The starting design is a 112-residue nanobody, modelled against a helix and neighbouring loops of peptide methionine sulfoxide reductase from Campylobacterota. All structures and binding effects here are computed rather than measured, and may be mistaken.

Target sequence: MNDTEFYTKLLALPNGANDVRYLDKWYLLRKETLLDGKLLKVYAQELGGNDIISGNYYPTMKNGMLKPCEMSDKKVIDFVLHAKAI

Starting nanobody: EVQLVESGGGLVQAGGSLRLSCVASGITVRNRVMAWYRQPPGNERDWVATIVNDLTGYADSVKGRFTVSRDNAKNTLYLQMNSLEPEDTATYYCWDQELNIWGQGTLVTVSS

This is the structural model for those sequences.
């Protein structure tokens, strides 16, 4: 995985709970920075629907390690790269 | 009081270049996660570039044409924009992750 674009876009999402727009739908995104930046947690839930994005990103492990929760790497990556926060 | 103030926007012909500046006060730009965003007319605010320490990252639409940099001595973040296209027309904003603070924006208009 090319970690640079993913990591730098993930950093550009605001911390805490924020509405974001992804694929013409609204999601409540909860992004948390833990362990002094060694863990970035991403959880997003579609407003008015059933879609979920969930994963942990470890930027200092093996040039960045994404661990999705019960979903593909691709699903979490696509969300982070294309979600628009306001 | 913390402020981010963008400048350097203007009218430019397609293929031209501009350099935007974001001067910070109340914080130092050193070692912070900072980013440039842009809002095209009538559209949502889009991510453009992020800088964290020596690492930079770019949206696909600007990769290879735009460069973000930081001058710690001048407490300033820069966005060098080359090979500009009409679709780059937008108000450009500087953003600080830690404080979640935006500047007022600087308008870039690229004519065909």
């Amino acid at each position: 995985m090319n970690d640079t674009e993913f990591y730098t876009k993930l950093l550009a999402l605001p911390n805490g709970a924020n509405d974001v727009r992804y694929l013409d739908k609204w999601y409540l995104l909860r992004k948390e920075t833990l362990l002094d930046g060694k863990l970035l947690k991403v959880y997003a839930q579609e407003l008015g629907g059933n879609d979920i994005i969930s994963g942990n990103y470890y930027p200092t492990m093996k040039n960045g390690m994404l661990k999705p929760c019960e979903m593909s790497d691709k699903k979490v990556i696509d969300f982070v790269l294309h979600a628009k926060a306001i | 009081e913390v402020q981010l103030v963008e400048s350097g926007g203007g009218l430019v012909q397609a293929g031209g270049s501009l350099r935007l500046s974001c001067v910070a006060s109340g914080i130092t730009v050193r070692n912070r996660v900072m980013a440039w965003y842009r809002q095209p007319p009538g559209n949502e605010r889009d991510w453009v570039a992020t800088i964290v320490n020596d690492l930079t990252g770019y949206a696909d639409s600007v990769k290879g044409r735009f460069t973000v940099s930081r001058d710690n001595a001048k407490n300033t973040l820069y966005l060098q924009m080359n090979s500009l296209e009409p679709e780059d027309t937008a108000t450009y904003y500087c953003w600080d992750q830690e404080l979640n603070i935006w500047g007022q924006g600087t308008l870039v208009t690229v004519s065909s």

Numbering is sequential along each chain, not by an antibody scheme. The binder's Val33, Trp47, Thr50, Val52 and Leu55 cover the target helix from Thr4 to Ala12, while Trp95 in CDR3 reaches target Pro14. Binder Tyr37, Thr50 and Gln97 hydrogen-bond to the helix backbone. Framework Glu44, Asp46 and Lys63 form salt bridges with target Arg21, Lys84 and Glu5, respectively. Each step alters the best binder so far, called the parent sequence.

The first step, Ala35Met+Tyr58Phe, is predicted to give far poorer binding. In the parent, Ala35 of CDR1 grazes target Ala12, and Tyr58 of CDR2 grazes target Glu5 and Thr8. Methionine adds bulk and phenylalanine removes a hydroxyl, but the variant has no reliable pose to show which matters.

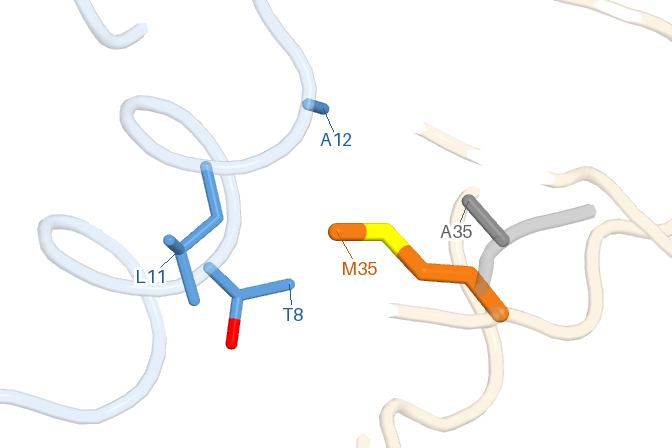
Ala35Met near target Thr8, Leu11 and Ala12, with the old side chain gray, the new one orange and target residues blue. Throughout, dashed lines are the polar contacts of just the one model drawn; the text follows the consensus of the predictions, so the two can differ.

The Gly57Pro+Tyr58Val variant looks like a far worse binder in the model. Gly57 lies lightly against target Thr4 and Thr8. Proline and valine both restrict the backbone and may distort CDR2, although no dependable pose confirms this.

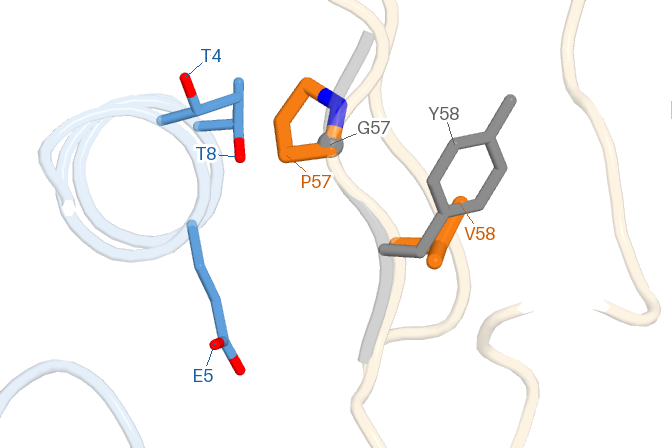
Gly57Pro+Tyr58Val overlaid on the parent pose, near target Thr4, Glu5 and Thr8.

With Gly57Asn alone, predicted binding is again much worse, and the binder cannot be placed with confidence. Changing this glycine is therefore enough, perhaps because a side chain crowds the target helix or disfavours the local backbone shape.

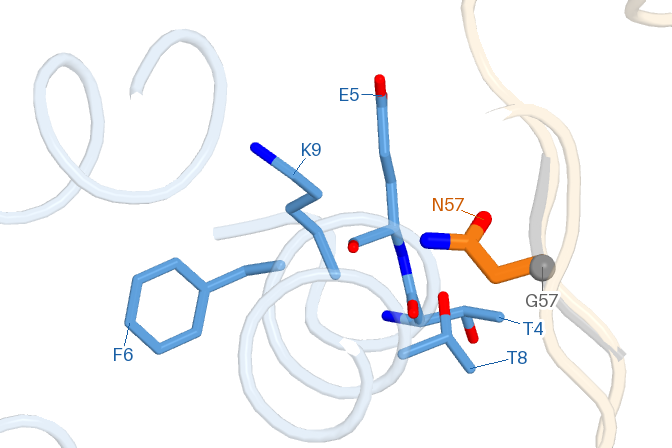
Gly57Asn overlaid on the parent pose, near target Thr4, Glu5 and Thr8.

Given Gly57Pro+Tyr58Phe, the variant is expected to fall far short of the parent sequence. Keeping an aromatic ring at position 58 does not secure a credible pose when proline precedes it.

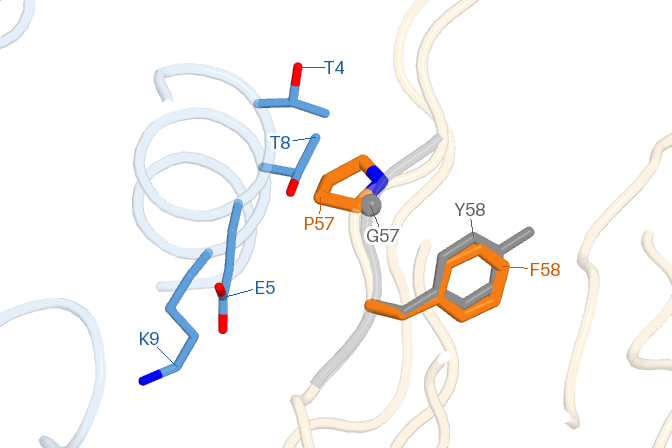
Gly57Pro+Tyr58Phe overlaid on the parent pose, near target Thr4, Glu5, Thr8 and Lys9.

When Val52Pro+Tyr58Arg enters the binder, computed affinity falls sharply. In the parent, Val52 of CDR2 supplies a hydrophobic contact with target Leu11. Proline may disturb that packing, or arginine may suit its surroundings poorly; the pose is too uncertain to tell.

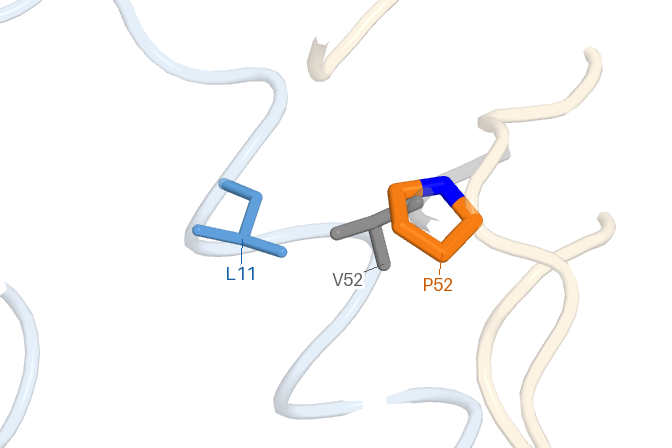
Val52Pro overlaid on the parent pose, beside target Leu11.

Modelling Ala59Asn+Trp95Leu suggests far poorer binding. Ala59 of CDR2 only brushes target Glu5, whereas Trp95 rests on target Ala12 and Pro14. Losing the broad ring is a plausible cause, but neither substitution is isolated and no trustworthy pose emerges.

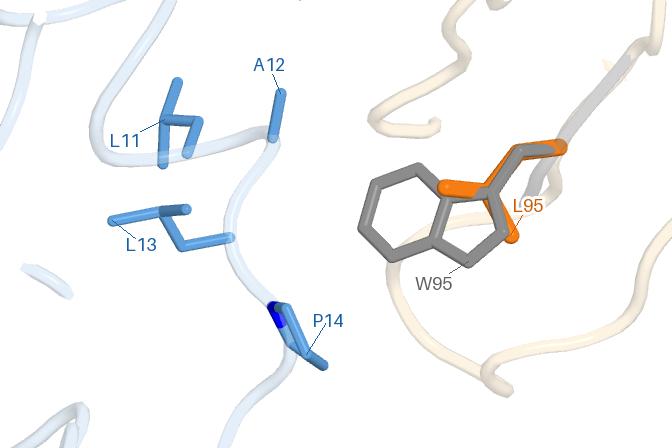
Trp95Leu overlaid on the parent pose, near target Leu11 through Pro14.

The Gly57Gln+Tyr58Leu variant looks like a much worse binder in the prediction. Light contacts with target Thr4, Glu5 and Thr8 give way to an uncertain placement. Glutamine may pose the same difficulty as asparagine at position 57, though leucine could also contribute.

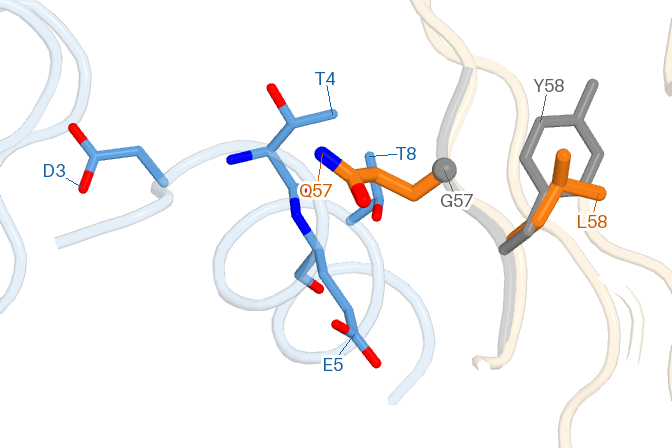
Gly57Gln+Tyr58Leu overlaid on the parent pose, near target Asp3, Thr4, Glu5 and Thr8.

With Ala59Arg in place, the variant is predicted to bind better and becomes the parent sequence. Arginine, like alanine, only brushes target Glu5. However, that glutamate gains a hydrogen bond with the backbone of binder Asp60 and loses its salt bridge to binder Lys63, so the benefit may be indirect.

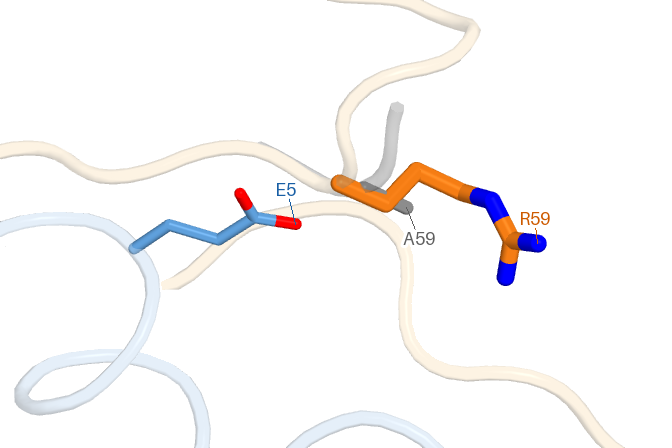
Ala59Arg beside target Glu5.

Given Asn100Arg, binding is expected to fall far below that of the new parent. Asn100, in CDR3, skims target Pro14 and Asn18. The longer, charged arginine yields no convincing pose in this background, so the contacts leave the loss unexplained.

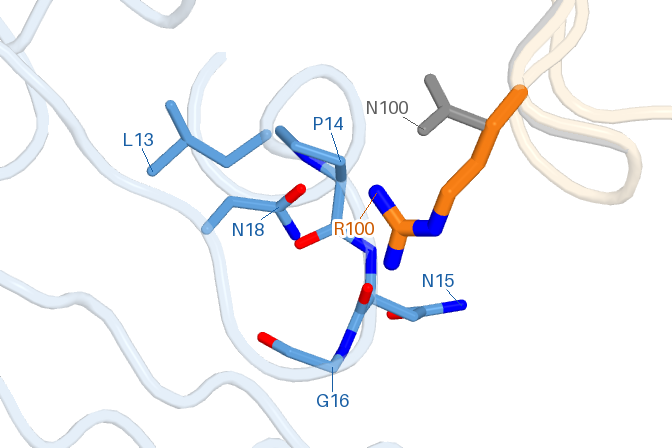
Asn100Arg overlaid on the parent pose, near target Pro14, Asn15 and Asn18.

When Val52Phe+Tyr58Gly is introduced, modelled affinity rises, and both substitutions are carried forward. Phenylalanine keeps valine's contact with target Leu11, and glycine stays marginally in touch with target Glu5 and Thr8. Elsewhere, binder Gln97 gains a hydrogen bond to target Asn15. Redistributing bulk within CDR2 may let the binder settle better, but neither change can be credited alone.

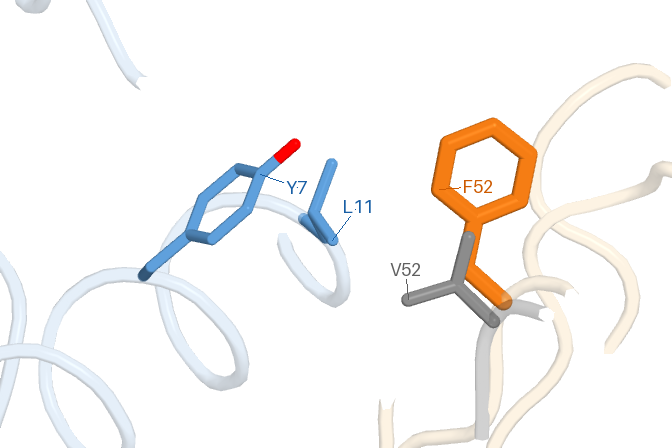
Val52Phe beside target Tyr7 and Leu11.

Modelling Thr56Ile+Asn100Arg suggests better binding, and this variant becomes the parent sequence. Ile56 in CDR2 grazes target Thr4 and Thr8, as threonine does. Arg100 now lies against target Pro14 and hydrogen-bonds to the backbone of target Asn15 and Ala17, a role suited to its long reach and several donor groups. Binder Arg45 and Arg59 gain hydrogen bonds to the backbone of target Ala85 and Leu81, respectively, although Arg59 also nears the like-charged target Lys9. In exchange, binder Tyr37 loses its hydrogen bond to target Ala12, and binder Trp47 and Phe52 lose their packing against target Ala12 and Leu11. Arg100 thus fares very differently in the company of Phe52, Ile56 and Gly58.

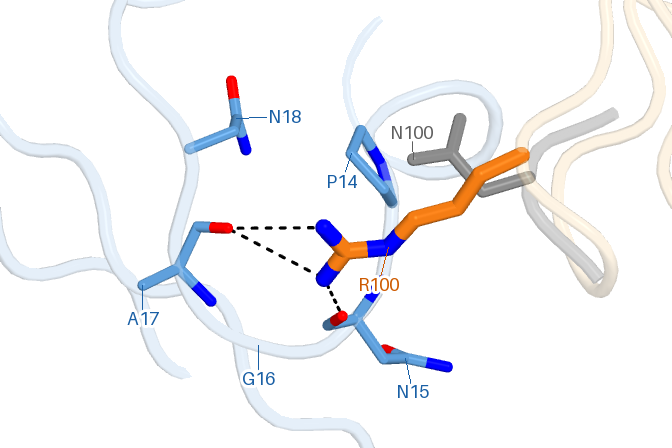
Asn100Arg beside target Pro14 through Asn18.

The Val29Ile+Arg100Asn variant looks like a worse binder in the model. Position 29 in CDR1 makes no lasting target contact with either side chain, while Asn100 gives up arginine's hydrogen bonds and merely skims target Pro14 and Asn18. The contacts exchanged elsewhere in the preceding step revert too. This points to Arg100 as the support for that arrangement, though an effect of Ile29 is not excluded.

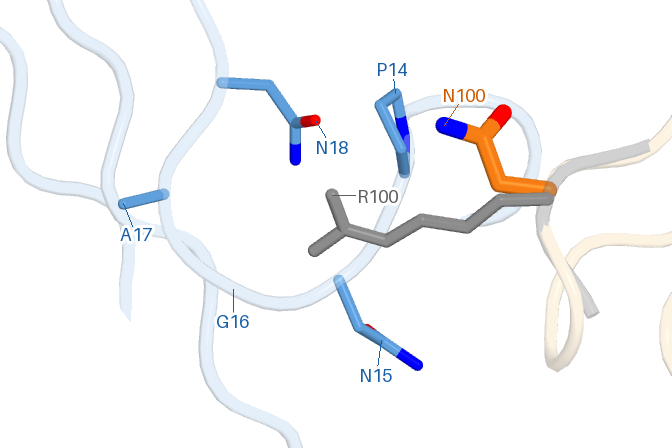
Arg100Asn beside target Pro14 through Asn18.

With Gly57Arg in place, the variant is predicted to bind far worse. Glycine's slight contact with target Thr4 and Thr8 gives way to an unreliable pose, suggesting that this parent also has little tolerance for a side chain here.

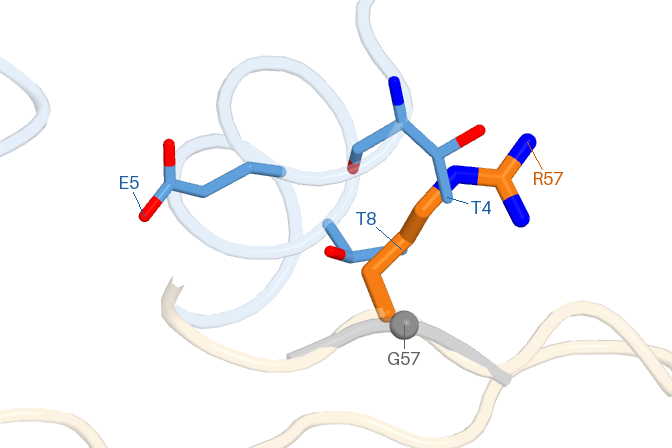
Gly57Arg overlaid on the parent pose, near target Thr4, Glu5 and Thr8.

Given Leu55Ile+Arg59Ile, the variant is expected to fall short of the parent sequence. Leu55 in CDR2 packs against target Tyr7 and Thr8, whereas isoleucine keeps only Tyr7. Ile59 removes the like-charge pairing with target Lys9 but forfeits the hydrogen bond to target Leu81, and binder Arg45 loses its bond to target Ala85. These losses apparently outweigh the return of binder Asp46's salt bridge to target Lys84 and binder Phe52's contact with target Leu11.

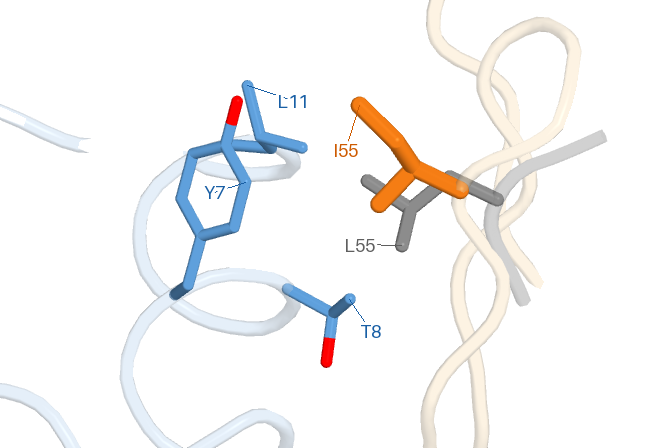
Leu55Ile beside target Tyr7, Thr8 and Leu11.

When Gly57Thr enters the binder, computed affinity drops steeply and no dependable pose remains. Even this modest side chain seems unsuitable opposite target Thr4 and Thr8, whether through crowding or lost backbone freedom.

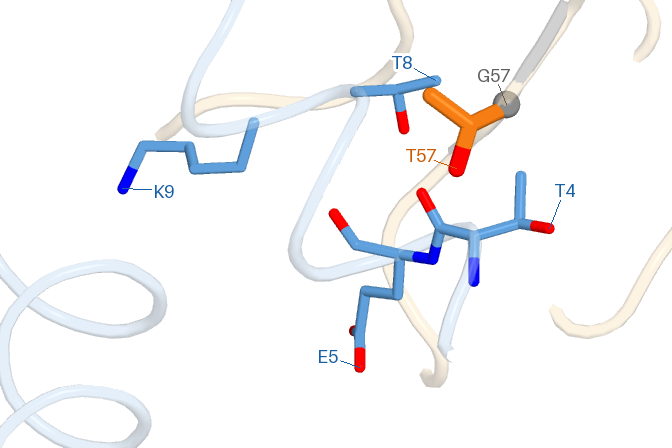
Gly57Thr overlaid on the parent pose, near target Thr4, Glu5, Thr8 and Lys9.

Modelling Gly58Leu suggests far poorer binding. Gly58 hardly meets target Glu5 and Thr8, and the leucine variant cannot be placed reliably. Size alone is an unlikely explanation, since the starting design accommodates tyrosine here; the loop's shape may matter.

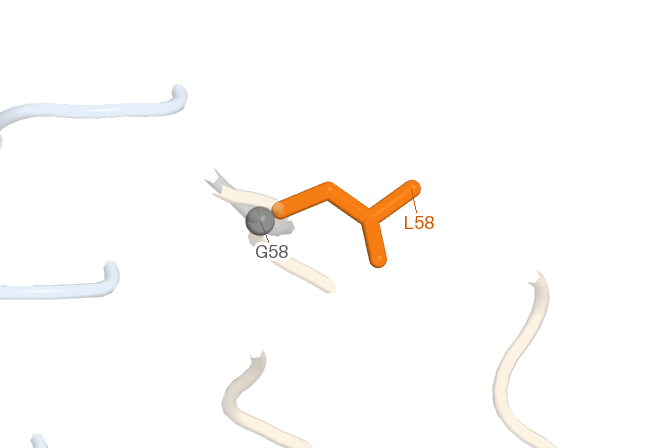
Gly58Leu overlaid on the parent pose, with no target residue near enough to be drawn.

The Gly57Pro+Arg59Ile variant looks like a far worse binder in the prediction. It replaces both the flexible glycine and the arginine that bonds to target Leu81. Either could hurt, and the uncertain pose does not separate them.

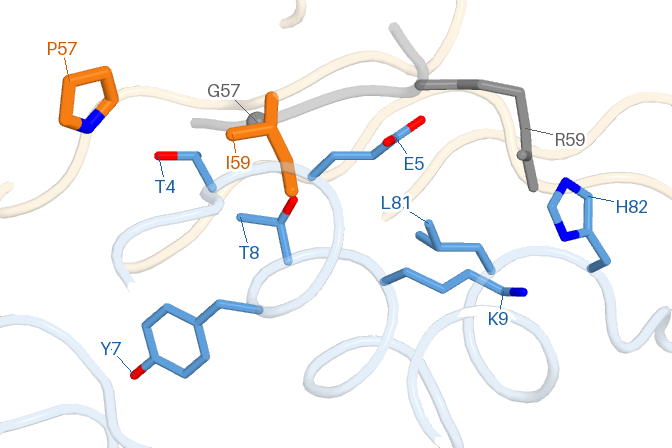
Gly57Pro+Arg59Ile overlaid on the parent pose, near target Thr4, Glu5, Thr8, Lys9 and Leu81.

With Leu55Tyr+Arg100Tyr in place, predicted binding is much weaker, with no credible pose. Tyrosine may be too bulky for leucine's place against target Tyr7 and Thr8, and at position 100 it is unlikely to reproduce arginine's bonds to target Asn15 and Ala17.

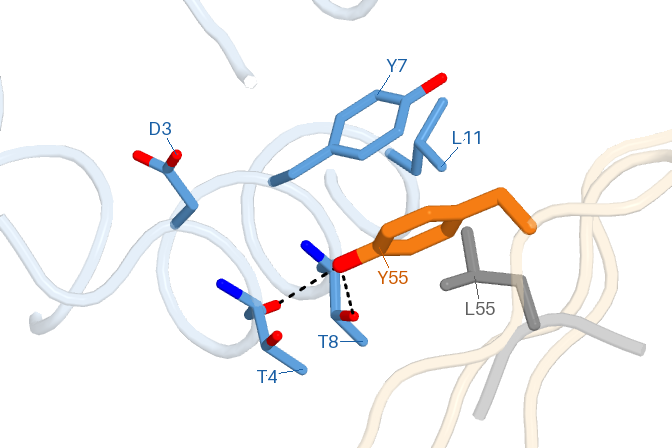
Leu55Tyr near target Thr4, Tyr7, Thr8 and Leu11.

Given Gly57Asn+Gly58Asn, the variant is expected to trail the parent sequence by a wide margin. Both glycines lie lightly along the target helix, and replacing them leaves the pose unresolved, consistent with the earlier result for Gly57Asn alone.

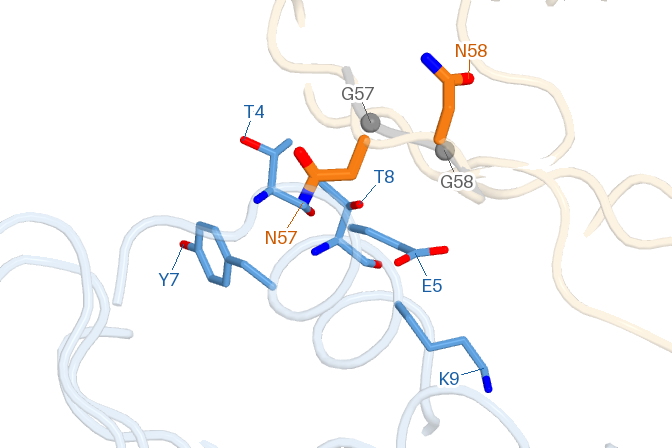
Gly57Asn+Gly58Asn overlaid on the parent pose, near target Thr4, Glu5 and Thr8.

The best design overall carries Val52Phe+Thr56Ile+Tyr58Gly+Ala59Arg+Asn100Arg. It is predicted to bind far better than the start, and its interface is modelled with confidence.

Final nanobody: EVQLVESGGGLVQAGGSLRLSCVASGITVRNRVMAWYRQPPGNERDWVATIFNDLIGGRDSVKGRFTVSRDNAKNTLYLQMNSLEPEDTATYYCWDQELRIWGQGTLVTVSS

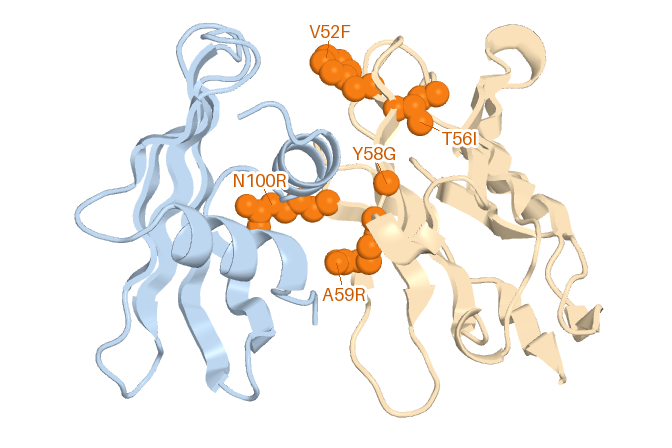
The final complex, with the target pale blue, the binder pale orange and side chains that differ from the start as orange spheres.

For this target, the predictions favour a binder that covers the helix with nonpolar side chains: Val33 against target Leu11, Trp47 against target Glu5, Thr8 and Lys9, and Leu55 against target Tyr7 and Thr8. They also favour hydrogen bonds to exposed target backbone, from binder Thr50, Trp95 and Gln97 along the helix and following loop, and from binder Arg45 and Arg59 near the target's C-terminus. Acidic binder Glu44 and Asp46 complement the basic patch at target Arg21 and Lys84. Arginine is preferred at position 59, and also at position 100, where it joins Trp95 against target Pro14, though that preference appears only alongside the other CDR2 changes.

Above all, the predictions favour keeping Gly57, since every variant that replaces it fares far worse. They also argue against leucine in place of Gly58 and, less firmly because the substitutions come in pairs, against proline at position 52 or replacing Leu55 and Trp95.